The surface covered by this nanobody lay on the BURP domain of RD22, a protein from Arabidopsis thaliana. It combined a histidine-rich patch, a short helix with exposed hydrophobic side chains, and a second helix lined with charges. All structures and binding effects described here were predicted by a model, and none was measured at the bench.

Target sequence: FFLEKDLVRGKEMNVRFNAEDGYGGKTAFLPRGEAETVPFGSEKFSETLKRFSVEAGSEEAEMMKKTIEECEARKVSGEEKYCATSLESMVDFSVSKLGKYHVRAVSTEVAKKNAPMQKYKIAAAGVKKLSDDKSVVCHKQKYPFAVFYCHKAMMTTVYAVPLEGENGMRAKAVAVCHKNTSAWNPNHLAFKVLKVKPGTVPVCHFLPETHVVWFSY

Starting nanobody: QVQLVESGGGMVQPGGSLRLSCAASGFTFSDDAMSWVRRAPGKGPEWVSVINEDGSQTSYADSVEGRFTISRDNAKNTLYLQMNSLKPEDTALYYCARLVFITESHFKTYWGQGTQVTVSS

In silico complex, binder last:
Amino acid sequence: FFLEKDLVRGKEMNVRFNAEDGYGGKTAFLPRGEAETVPFGSEKFSETLKRFSVEAGSEEAEMMKKTIEECEARKVSGEEKYCATSLESMVDFSVSKLGKYHVRAVSTEVAKKNAPMQKYKIAAAGVKKLSDDKSVVCHKQKYPFAVFYCHKAMMTTVYAVPLEGENGMRAKAVAVCHKNTSAWNPNHLAFKVLKVKPGTVPVCHFLPETHVVWFSY
Amino acid sequence: QVQLVESGGGMVQPGGSLRLSCAASGFTFSDDAMSWVRRAPGKGPEWVSVINEDGSQTSYADSVEGRFTISRDNAKNTLYLQMNSLKPEDTALYYCARLVFITESHFKTYWGQGTQVTVSS
Repeated sequence: FFLEKDLVRGKEMNVRFNAEDGYGGKTAFLPRGEAETVPFGSEKFSETLKRFSVEAGSEEAEMMKKTIEECEARKVSGEEKYCATSLESMVDFSVSKLGKYHVRAVSTEVAKKNAPMQKYKIAAAGVKKLSDDKSVVCHKQKYPFAVFYCHKAMMTTVYAVPLEGENGMRAKAVAVCHKNTSAWNPNHLAFKVLKVKPGTVPVCHFLPETHVVWFSY
Repeated sequence: QVQLVESGGGMVQPGGSLRLSCAASGFTFSDDAMSWVRRAPGKGPEWVSVINEDGSQTSYADSVEGRFTISRDNAKNTLYLQMNSLKPEDTALYYCARLVFITESHFKTYWGQGTQVTVSS
């Protein structure tokens, strides 16, 4: 987490872009037709484990169970969420929440996988604002195929942040800045680490490589 | 099965040191932020320290800043709290806490059983 005021040319930040988690970073979407035939839910969990050859009680099974549970959990009042199990359904959700015809997706791009924790500097090209109001943020989940927890975010600014690291490392990072954190849990890690209170200043984070932000242009 | 098991508590004199450990199992430890929380006798829970998934960001309560150091070893699935310059007011049951983020604004907390730390003359 970092402050929006720190998104300036030449600013140094210590960042680790982790492209690997052993599973979720490399899964692909199923084709829509196939995705429609694969059950997604707690009712069919045992059947799903068998289909993907996952042993009950394993760490892998616990990650899948967690993903299903979060997707089935009741939304918080006013939250607009959807777990996309296909690319087409992700696009449909994003279009429905942002507007028709003019949506764009971005993800963080890192030149080399498994880049270590290192110091990056915001490159001379500077930060580019991509969106200034609302977005759909899609968080890739731990599952045997690509599943994304998507939610509509209001009062967000999306930035493209060119980063120059050590040893010729480069990243085209996506930063999401939340302008209104007043409804966030006051015990949130960001407030502790940044030493700020909810609803006082924008709170930003870099998007992991496997996550996607949709916005209208 | 998900488990958080604290250890390393005990009795120590004021000014002494202890190192708490929390052994994690049944989940991908490196995916989750971790925290230490303590409960003194007759008091509610008090946040002590927090560390993010890769250890790059840490924070401490003012009462322990400069004396306590949170760290993690993701290869060993273990969270640590190095406690130096211990004071009688540090006497508490210390809990390991797992922070599971669903979105940037939403997380769940899972608790260990706790380990007792007693600082007395």

Residues are numbered sequentially along each chain, without an antibody scheme. At the start, the binder's third loop, CDR3, placed Glu104 among the target's histidines and Phe101 against target His188 and Leu189, while CDR2 lay along target Lys192 and Val193. Each trial was made on, and compared with, the best design so far, called the template.

## Trial 1: positions 33 and 53

Proline in place of Ala33 in CDR1, with tryptophan in place of Glu53 in CDR2, was predicted to boost binding. Alanine had only grazed target Leu189, whereas proline rested against it. Glutamate had lacked a steady partner, whereas tryptophan lay against target Arg16 and Ala19. Both swaps plausibly buried more nonpolar surface, though the trial could not divide the credit. Both entered the template.

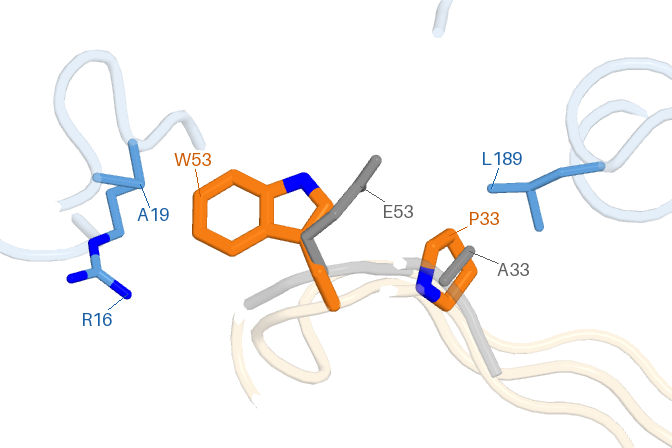
Proline in place of Ala33 and tryptophan in place of Glu53, with old side chains gray, new ones orange, and target Arg16, Ala19 and Leu189 blue. In every panel, a dashed line is a polar contact in that particular model; some don't hold up in repeat predictions, and the text doesn't count them.

## Trial 2: position 52

Threonine in place of Asn52 in CDR2 gave a slight predicted gain and was kept. Asparagine had scarcely reached target Leu189, but threonine settled against it, perhaps because its methyl group suited a leucine better than a polar amide did.

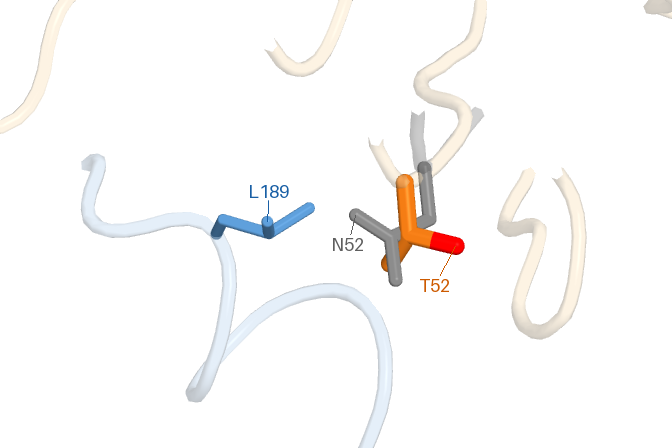
Threonine in place of Asn52, beside target Leu189.

## Trial 3: position 107

Tyrosine in place of Phe107 in CDR3 left predicted binding about level. Phenylalanine had leaned on target Asn185, Asn187 and His188. Tyrosine retained the His188 contact and hydrogen-bonded to the backbone of Asn187, apparently an even trade of packing for a polar bond. The template kept phenylalanine.

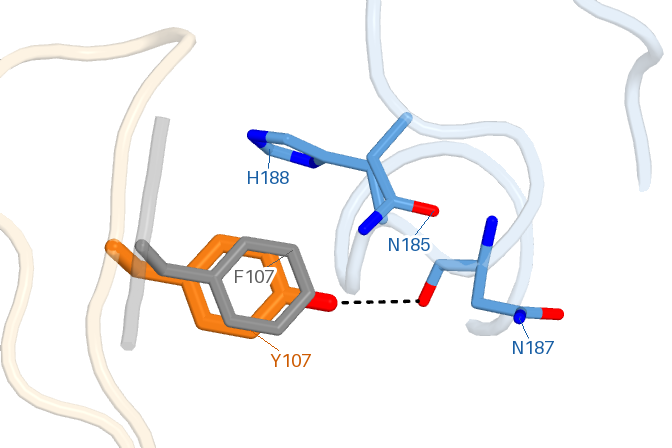
Tyrosine in place of Phe107, with target Asn185, Asn187 and His188.

## Trial 4: position 103

Histidine in place of Thr103 in CDR3 was roughly equal by the score and was not adopted. Both side chains touched target Tyr149, but histidine exchanged a contact with target His151 for one with Val76. The binder's neighbouring Glu104 also lost its hydrogen bond to His151, so the new contacts may simply have offset the old.

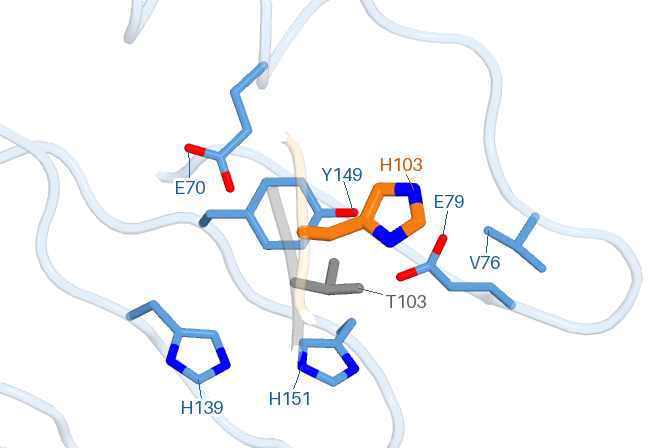
Histidine in place of Thr103, with target residues including Val76, Tyr149 and His151.

## Trial 5: positions 53 and 106

Glutamate in place of Trp53, together with arginine in place of His106 in CDR3, made the design slightly more likely to bind, by the model. In this template tryptophan only brushed target Asn18, and glutamate found no lasting partner. Arginine preserved histidine's contact with target Val76 and added a salt bridge to Glu79 and a hydrogen bond to Tyr149. Those additions may have outweighed any cost at position 53. Both swaps were carried forward.

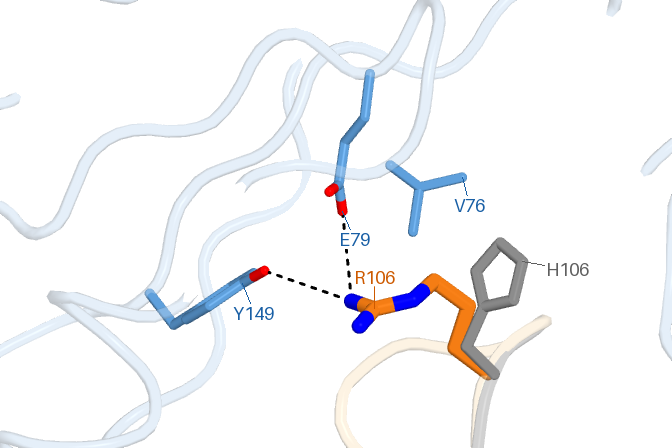
Arginine in place of His106, with target Val76, Glu79 and Tyr149.

## Trial 6: position 57

Leucine in place of Gln57 in CDR2 made no appreciable difference to the prediction. It sat against target Val193, as glutamine had, but could not reproduce the hydrogen bond to the backbone of target Phe1. A greasier contact may have compensated. Glutamine stayed.

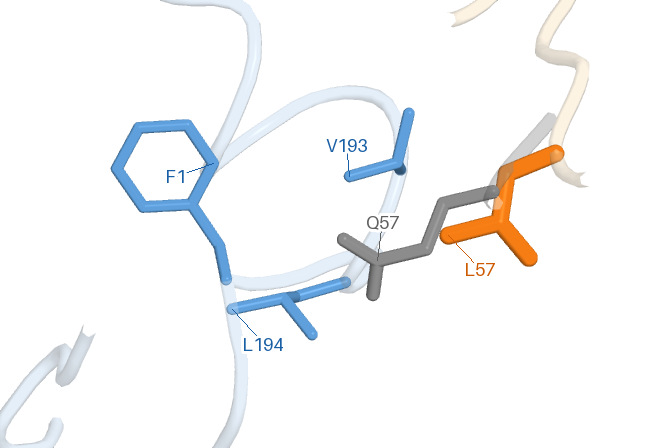
Leucine in place of Gln57, near target Phe1, Val193 and Leu194.

## Trial 7: positions 33 and 106

Alanine in place of Pro33 and histidine in place of Arg106 were together inferior by the score, so the template stood. Alanine gave up most of the contact with target Leu189. Histidine still touched target Val76 but lacked arginine's links to Glu79 and Tyr149. Either reversion, or both, could have caused the decline.

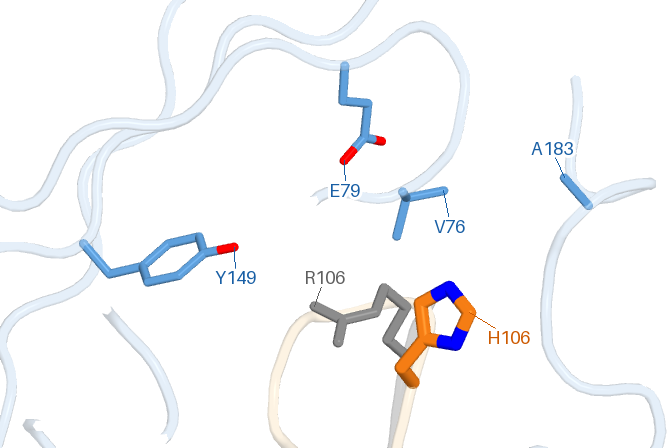
Histidine in place of Arg106, with target Val76, Glu79, Tyr149 and Ala183.

## Trial 8: positions 105 and 107

Tyrosine in place of Ser105 and histidine in place of Phe107, both in CDR3, were predicted to diminish binding. Tyrosine kept serine's contact with target Trp184, reached Val76, and formed hydrogen bonds with His151 and, backbone to backbone, Asn185. Histidine bonded to the backbone of target Asn187 but lost phenylalanine's broad packing, and binder Ser59 no longer nestled against target Lys192 and Val193. The lost packing may have mattered more than the added bonds. Neither swap was kept.

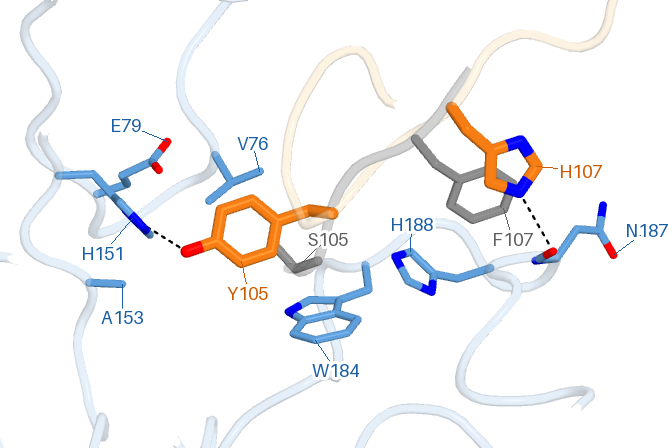
Tyrosine in place of Ser105 and histidine in place of Phe107, with target residues including Val76, His151, Trp184 and Asn187.

## Trial 9: position 105

With arginine in place of Ser105, predicted binding was essentially unchanged. Arginine stayed against target Trp184, and also touched Ala183 and hydrogen-bonded to its backbone. Meanwhile CDR2 lost contacts, including that of binder Thr52 with target Leu189, which possibly cancelled the benefit. Serine remained.

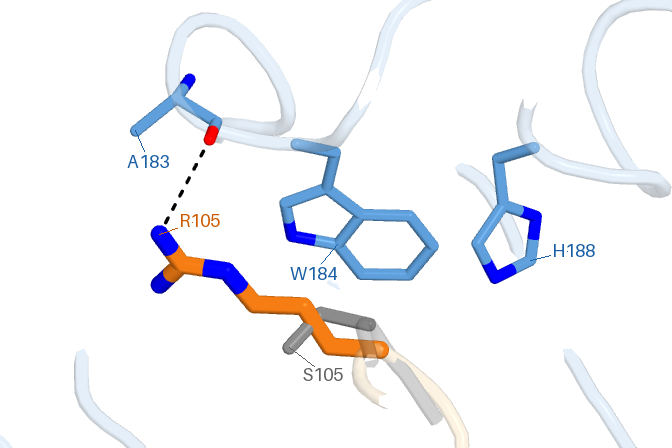
Arginine in place of Ser105, beside target Ala183, Trp184 and His188.

## Trial 10: positions 57 and 108

Methionine in place of Gln57, with histidine in place of Lys108 in CDR3, roughly tied the template by the score and was set aside. Like leucine earlier, methionine held on to target Val193 without the bond to Phe1. Histidine replaced lysine's salt bridge to target Glu70 with a hydrogen bond and close packing. Each position kept a partner, which may explain the tolerance.

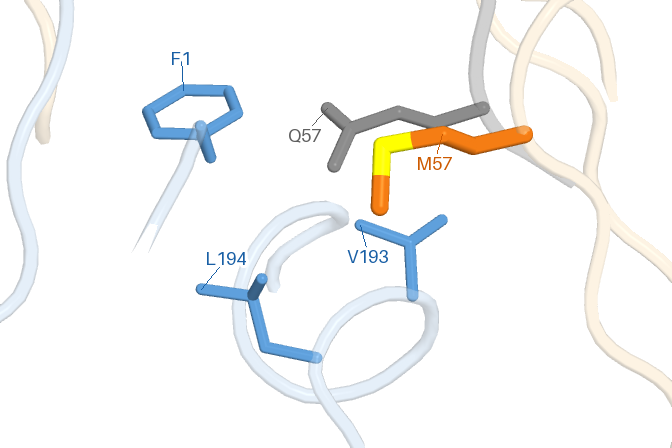
Methionine in place of Gln57, near target Phe1, Val193 and Leu194.

## Trial 11: position 53

Tryptophan in place of Glu53, this time alone, was slightly superior by the score and rejoined the template. Where glutamate had made no stable contact, the indole ring lay against target Arg16, a common pairing for aromatic side chains. This suggested that arginine at binder position 106 had supplied the small predicted gain in trial 5.

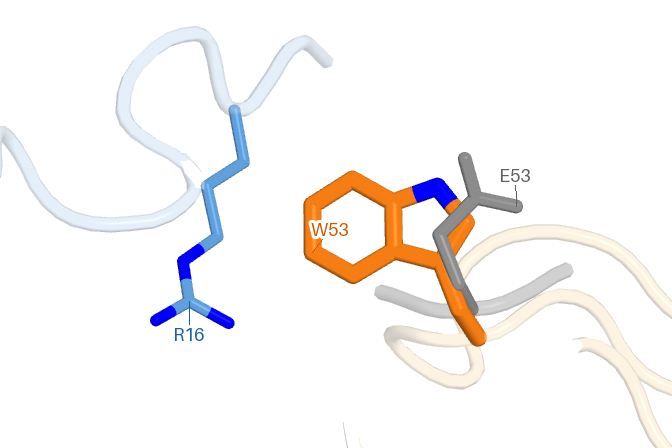
Tryptophan in place of Glu53, beside target Arg16.

## Trial 12: positions 104 and 106

Glutamine in place of Glu104 and valine in place of Arg106 brought a predicted loss and were dropped. Glutamate had sat among target His139, His178 and His205, whereas glutamine engaged Trp184, Asn185 and His188. Valine kept the contact with target Val76 but surrendered arginine's salt bridges to Glu70 and Glu79 and its hydrogen bond to Tyr149. The whole binder shifted. Removing the carboxylate may have released an anchor, although neither swap was tested alone.

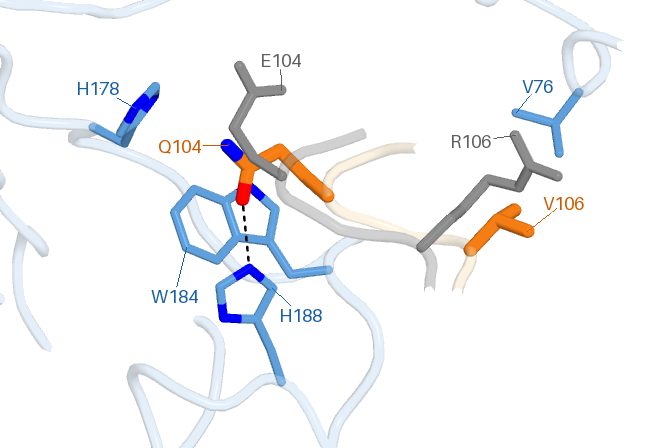
Glutamine in place of Glu104 and valine in place of Arg106, with the old binder laid onto the new pose beside target Val76, His178, Trp184 and His188.

## Trial 13: position 106

Asparagine in place of Arg106 was predicted to boost binding and became part of the template. It abandoned arginine's contacts with target Glu70, Val76, Glu79 and Tyr149 for a hydrogen bond to Asn185. Elsewhere, binder Asp32 gained a salt bridge to target Lys66, and binder Trp53 moved from target Arg16 to Phe1. The local contacts alone did not explain the result, but a short polar side chain may have let the wider interface settle more comfortably.

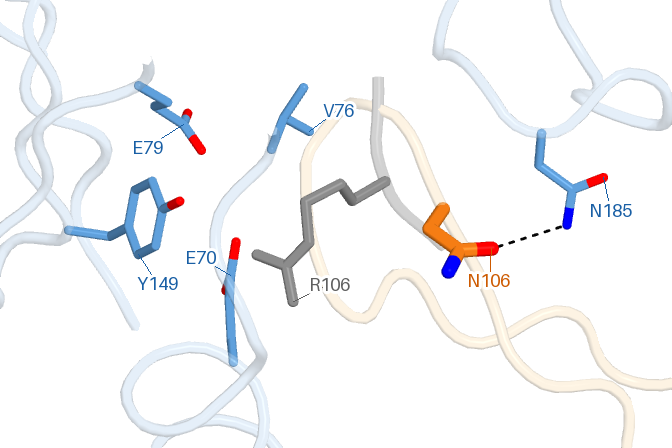
Asparagine in place of Arg106, with target Glu70, Val76, Glu79, Tyr149 and Asn185.

## Trial 14: positions 99 and 102

Glutamate in place of Leu99 and arginine in place of Ile102, both in CDR3, made the design less likely to bind, by the model. Position 99 had no consistent target partner before or after. Isoleucine had rested on target Ala73, while arginine formed salt bridges with Glu69 and Glu70 and bonded to the backbone of Lys66. However, binder Trp53 and Gln57 lost their packing against target Phe1. Either new charge could have disturbed the loop's fit, and neither was kept.

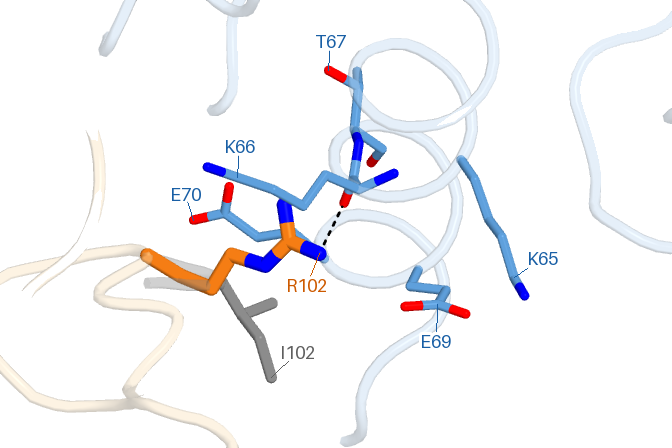
Arginine in place of Ile102, with the old binder laid onto the new pose near target residues including Lys66, Glu69 and Glu70.

## What this target wants

The best design came from trial 13. It carried proline in place of Ala33, threonine in place of Asn52, tryptophan in place of Glu53 and asparagine in place of His106. It was far superior to the start by the score, and its interface was confidently predicted.

Final nanobody: QVQLVESGGGMVQPGGSLRLSCAASGFTFSDDPMSWVRRAPGKGPEWVSVITWDGSQTSYADSVEGRFTISRDNAKNTLYLQMNSLKPEDTALYYCARLVFITESNFKTYWGQGTQVTVSS

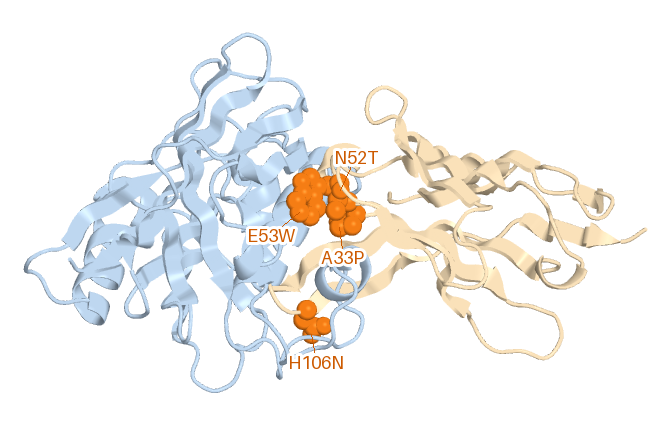
The whole final complex, with the target pale blue, the binder pale orange, and side chains that differ from the start as orange spheres.

The predictions favored nonpolar cover for target Leu189, supplied by binder Pro33, Val50 and Phe101, with binder Trp47 and Ser59 against nearby target Lys192. They slightly preferred tryptophan at binder position 53 and threonine at 52, although the threonine's contact did not persist in the final model. In CDR3, they favored Glu104 among the target's histidines, an aromatic ring at 107, and a short amide at 106 facing target Asn185. Binder Asp31, Asp32, Glu65 and Arg98 added complementary charges, while positions 57, 103 and 108 tolerated the alternatives tried.

The changes to avoid all came in pairs, so blame remained uncertain: alanine at 33 with histidine at 106, tyrosine at 105 with histidine at 107, glutamine at 104 with valine at 106, and charges at both 99 and 102. Extra salt bridges and hydrogen bonds did not reliably improve predicted binding when packing was lost elsewhere.